Q: An asparagine interrupts a run of hydrophobic residues along one strand of the site. What protein is this?

A: It is a 3-keto-steroid reductase from Elasmobranchii, possibly just one domain. Every structure and binding outcome here is computed, and none is measured.

Q: We start from these sequences.

Target: MAARRVVLVTGANSGIGLALCERILSEDNQIHLCMACRNMQKAEAAKSELLLTHPGADISLLKVDVGNVKSVIKAAEEIKQRYYSVIIMNIVNT

Minibinder: GMSPEELFEKMKEVVKEYLGEDFEFDLSLSEFKGILVFAAALSDEDDKFYVPFFFRGKNGDLYMLEIEIDKSGDGFFPKFKFKLIN

How do they meet?

A: The binder's first strand pairs with the target's backbone at that asparagine, Asn90, and at Val92. Its second helix lies against the target's Val72, Ala76 and Ile79.

Q: What happens with tryptophan in place of the binder's Ala39 and aspartate in place of Ala41?

A: The pair is expected to hurt badly, and no reliable pose emerges. Both sit in the second helix, where Ala39 grazed the target's Ile88 and Ala41's backbone hydrogen-bonded to Lys80. Added bulk or charge may fit poorly there.

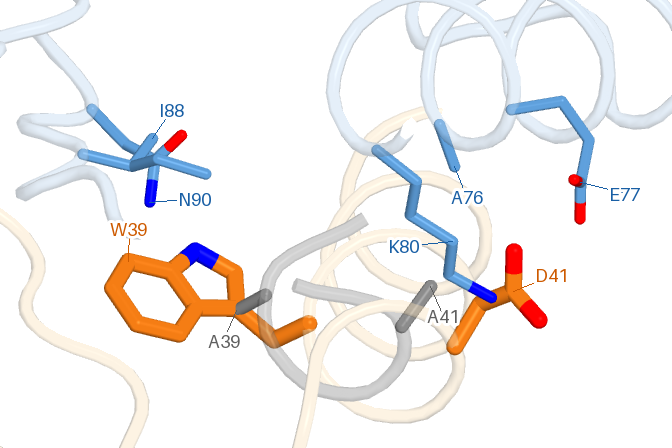
Tryptophan 39 and aspartate 41 with target Ala76, Lys80 and Ile88; close-ups show old side chains gray, new ones orange and target residues blue. Only one of the repeated predictions is pictured each time, with dashes for its possible hydrogen bonds; some don't hold up in repeat predictions, and the text doesn't count them.

Q: And tyrosine in place of Phe23, with alanine in place of Phe53?

A: That comes out far behind in the prediction. Loop residue 23 loses the target's Thr94, and strand residue 53 now only brushes Asn90 and Val92. The pose shifts and the binder's Pro52 loses a hydrogen bond to Asn90, perhaps because alanine leaves the strand poorly supported.

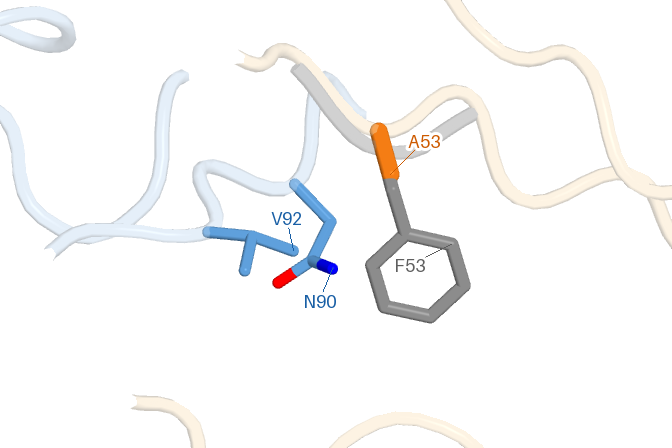
Alanine in place of Phe53, with target Asn90 and Val92.

Q: How about methionine in place of Leu27, tyrosine in place of Phe38, glycine in place of Pro52 and arginine in place of Asn86?

A: Binding is much less likely, by the model, which cannot place this variant. The original residues touched the target's Val92, a hydrophobic patch around Val72, Asn90 and Arg23, respectively. No single mutation can be blamed.

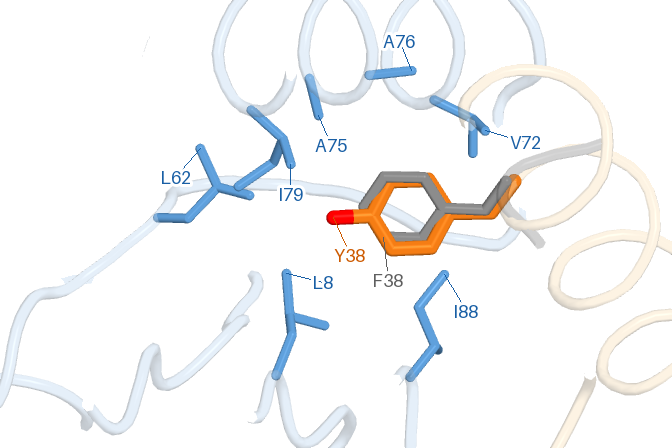
Tyrosine in place of Phe38, with target Leu8, Val72 and Ala76.

Q: What about leucine in place of Val37 and methionine in place of the binder's Leu62?

A: These are expected to help, and both carry forward into the incumbent, the best design so far. Helix residue 37 still rests on the target's Val72. On the second strand, residue 62 goes from grazing the target's Ile16 and Leu20 to packing against Leu20. Methionine's flexible reach may suit that surface, though the two mutations are untested separately.

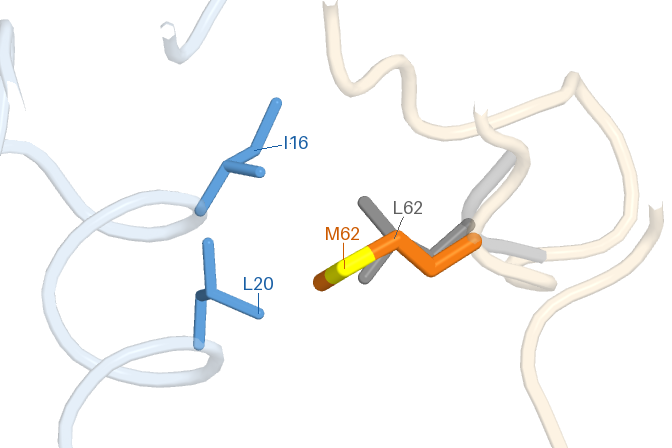
Methionine in place of Leu62, with target Ile16 and Leu20.

Q: Suppose we put isoleucine in place of Asp26 and alanine in place of Gly34?

A: The prediction puts this far behind the incumbent, without a dependable pose. Loop residue Asp26 shared a backbone hydrogen bond with the target's Asn93, while helical Gly34 skimmed Val66 and Val72. Isoleucine might distort the loop, or alanine crowd the helix.

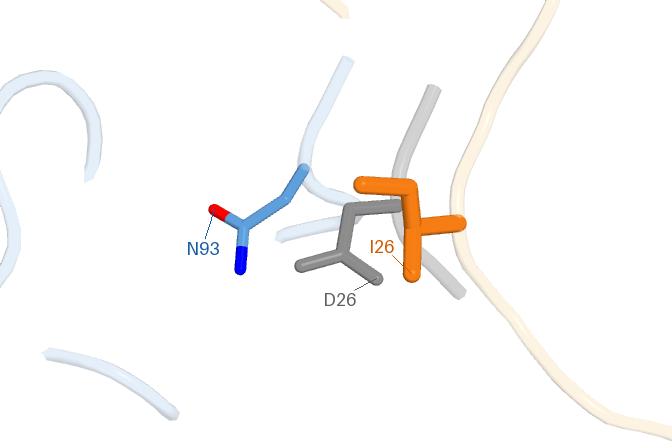
Isoleucine in place of Asp26, with target Asn93.

Q: What of leucine in place of Phe53, valine in place of Phe54, leucine in place of Ile85 and glutamine in place of Asn86?

A: This version is more likely to bind, by the model, and becomes the incumbent with all four. Leu53 keeps the target's Val92 but leaves Asn90. Val54 gives up Leu20 and Met89 while retaining Ile91 and the strand pairing, and the binder's Met64 now reaches Met89. Both tail residues keep their backbone bonds to Arg23. Smaller side chains may let the strands settle together, but the credit belongs to the set.

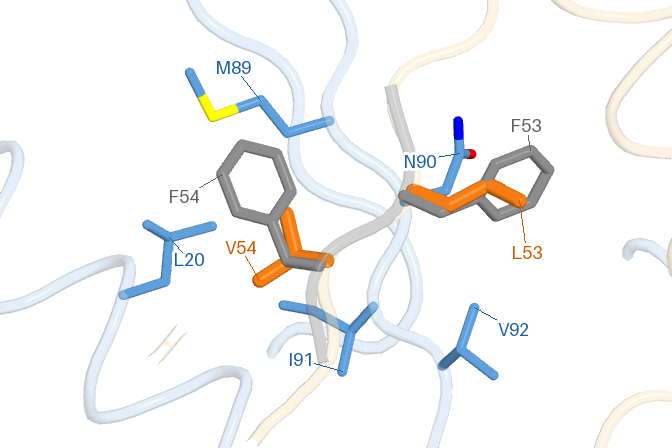
Leucine 53 and valine 54, with target Met89, Asn90, Ile91 and Val92.

Q: Then valine in place of Leu27, and glycine in place of both Pro52 and Leu53, with lysine in place of Val54?

A: Expect these to hurt severely; the model finds no trustworthy pose. The replaced residues covered the target's Ile88, Ile91 and Val92 and supplied the strand pairing. Two glycines probably loosen that strand, and lysine brings charge to a hydrophobic spot.

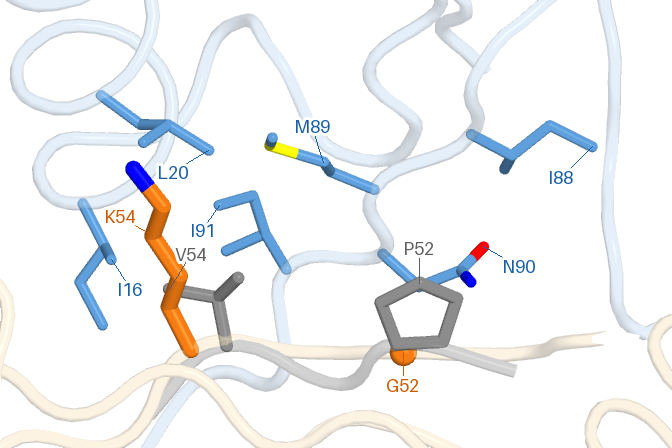
Glycine 52 and lysine 54, laid onto the earlier design's pose, with target Ile88, Asn90 and Ile91.

Q: And phenylalanine in place of Ile35, with isoleucine in place of Leu42?

A: They come out about level in the prediction, so the incumbent stays. Phe35 covers the target's Val66 and Asn90 as before. Ile42 holds Ala76, Ile79 and Ile88 but lets go of Lys80 and Val86. Both helix positions seem to tolerate another sizeable hydrophobe.

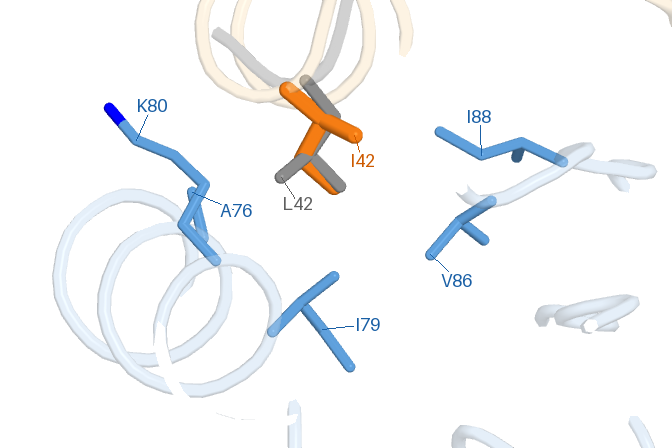
Isoleucine in place of Leu42, with target Ala76, Ile79 and Ile88.

Q: How do tyrosine in place of Leu37 and histidine in place of Phe38 fare?

A: Far behind, in the prediction. Tyr37 hardly reaches the target's Val72, and His38 keeps Val72 and Ala76 but loses Leu8, Thr10 and Ala75. More polar rings probably suit this greasy patch poorly, and a new salt bridge from the binder's Asp44 to Lys80 does not compensate.

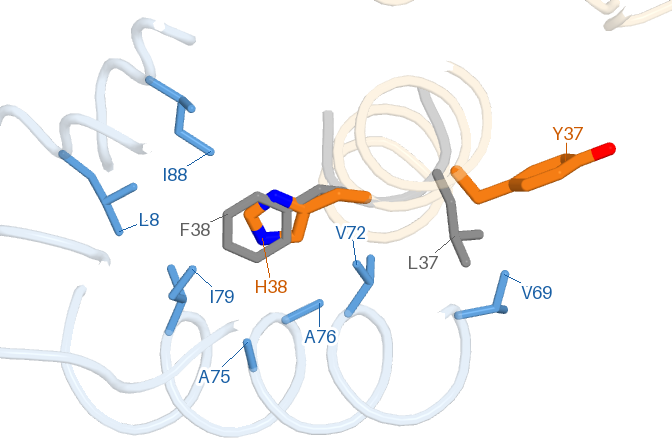
Tyrosine 37 and histidine 38, with target Leu8, Val72 and Ala76.

Q: What about isoleucine in place of Pro52 and tyrosine in place of Arg56?

A: The model makes binding far less likely and settles on no clear pose. Pro52 lay against the target's Ile88 and hydrogen-bonded to Asn90, while Arg56, further along the strand, touched Ile16. Proline's ring may hold the backbone in shape for pairing.

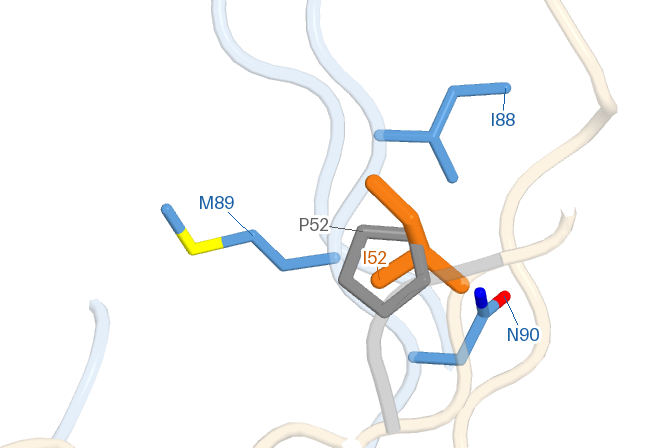
Isoleucine in place of Pro52, laid onto the earlier design's pose, with target Ile88, Met89 and Asn90.

Q: Take leucine in place of Phe23, alanine in place of Leu42, phenylalanine in place of Leu85 and lysine in place of Gln86.

A: Together they are expected to hurt. Leu23 still meets the target's Thr94, but Ala42 retains only Ile79 from leucine's broad footprint, plausibly leaving a gap. Phe85 packs against Leu20 and Arg23, yet both tail hydrogen bonds to Arg23 disappear.

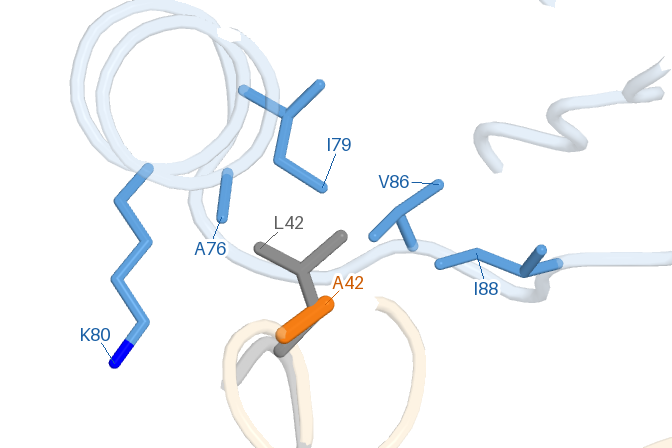
Alanine in place of Leu42, with target Ala76, Ile79, Lys80, Val86 and Ile88.

Q: And asparagine in place of Glu31, with tryptophan in place of Leu53?

A: This round comes out behind in the prediction. Helix residue 31 keeps the target's Val66 and adds a hydrogen bond to Gly67's backbone, while Trp53 covers Asn90 as well as Val92. However, the binder's Leu42 loses Lys80 and Ile88, so the large ring may nudge the helix.

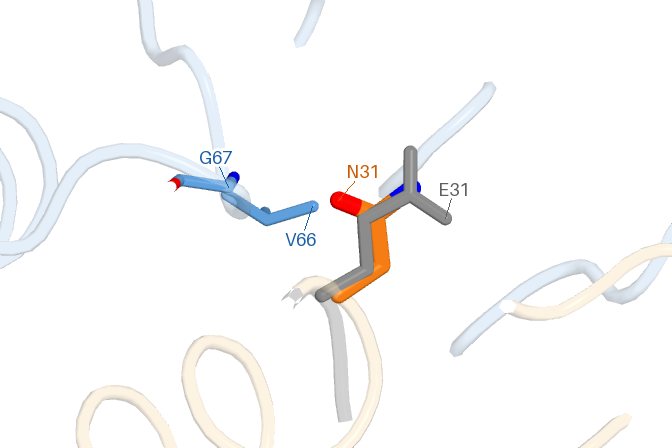
Asparagine in place of Glu31, with target Val66 and Gly67.

Q: What follows from tyrosine in place of Phe38, threonine in place of Asp44, tyrosine in place of Leu53 and valine in place of Phe55?

A: They are expected to hurt a great deal. Tyr38 hydrogen-bonds to the target's Asn90 and reaches Ile88, but abandons Leu8, Ala75 and Ala76, suggesting that its hydroxyl pulls the ring out of position. Thr44 loses a faint loop contact, Tyr53 adds Asn90, and Val55 stays on Val92.

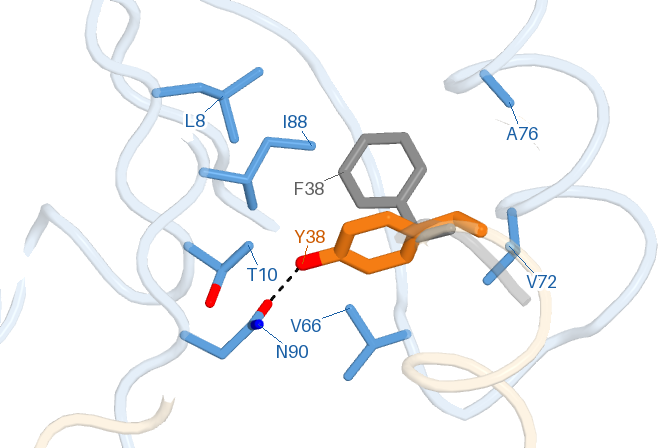
Tyrosine in place of Phe38, with target Leu8, Val72, Ala76 and Asn90.

Q: How about threonine in place of Pro52, valine in place of Leu53, isoleucine in place of Met64 and phenylalanine in place of Gln86?

A: By the model, this variant is less likely to bind. Thr52 preserves the bonds to the target's Asn90 but loses Ile88, Val53 keeps Val92, and Ile64 loses Met89. Phe86 packs against the target's Leu20, Arg23 and Glu27, while the tail's hydrogen bonds vanish. The new packing apparently cannot offset those losses.

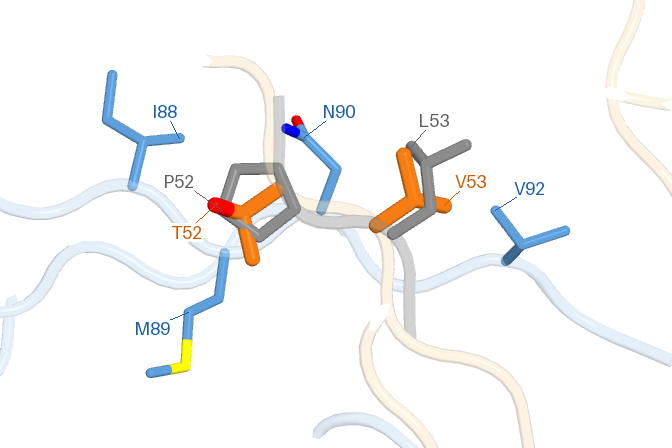
Threonine 52 and valine 53, with target Ile88, Asn90 and Val92.

Q: And phenylalanine in place of Glu31, alanine in place of Gly34, glutamine in place of Ala41 and tyrosine in place of Val54?

A: The prediction leaves them far behind. Phe31 and Ala34 both press on the target's Val66, which the binder's Ile35 loses, hinting at crowding. Gln41 adds Ala76, and Tyr54 trades Ile91 for Met89 while keeping the strand paired.

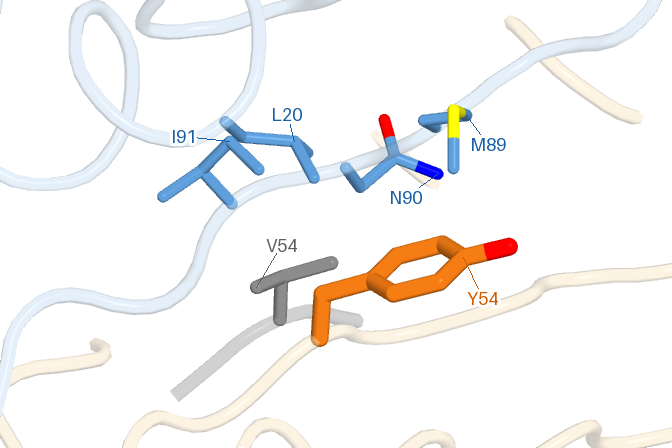
Tyrosine in place of Val54, with target Met89, Asn90 and Ile91.

Q: What about leucine in place of Ala41 and tyrosine in place of Phe55?

A: That pair is expected to hurt. Leu41 keeps the bond to the target's Lys80 and adds Ile73 and Ala76, while Tyr55 remains on Val92. Elsewhere, the binder's Phe25 loses Val92 and Asp26 loses Asn93. The contacts do not reveal which mutation disturbs that loop.

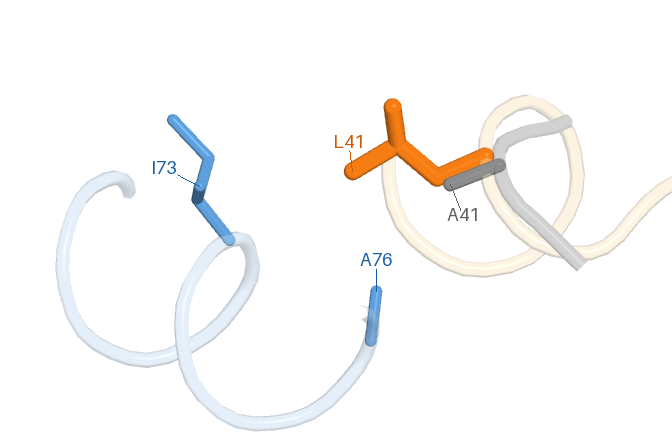
Leucine in place of Ala41, with target Ile73 and Ala76.

Q: Which design is best overall?

A: The incumbent from round six, with Leu37, Leu53, Val54, Met62, Leu85 and Gln86. It comes out ahead of the start in the prediction, with a confidently modelled interface.

Final sequence: GMSPEELFEKMKEVVKEYLGEDFEFDLSLSEFKGILLFAAALSDEDDKFYVPLVFRGKNGDMYMLEIEIDKSGDGFFPKFKFKLLQ

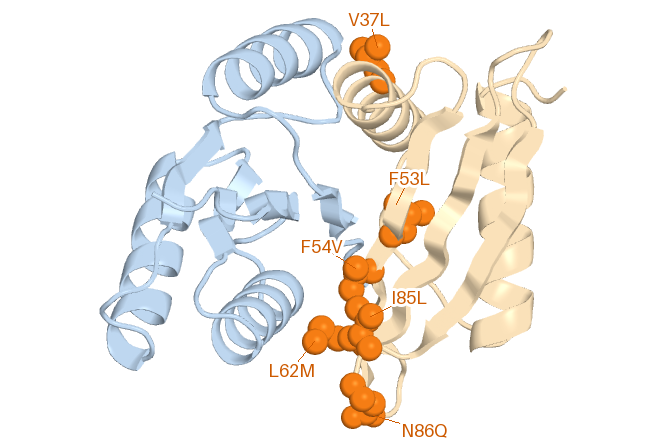
The whole final complex, with the target pale blue, the binder pale orange and side chains that differ from the start as orange spheres.

Q: What does this target want from a binder?

A: The predictions favor a strand paired with the target's Asn90 and Val92, carrying proline at binder position 52 and modest hydrophobes, leucine and valine, at 53 and 54. On the helix, they favor phenylalanine at 38 against the target's Leu8, Val72 and Ala76, leucine at 37, and leucine or isoleucine at 42. Methionines at 62 and 64 cover the target's Leu20 and Met89, while backbone bonds hold Asn93 and Arg23.

Since mutations come in groups, the cautions are inferences: avoid polar rings at 38, larger residues at 34 and 41, alanine at 42, and glycine or charge at 52 to 54. Extra contacts bring no predicted gain in the variants that also lose these anchors.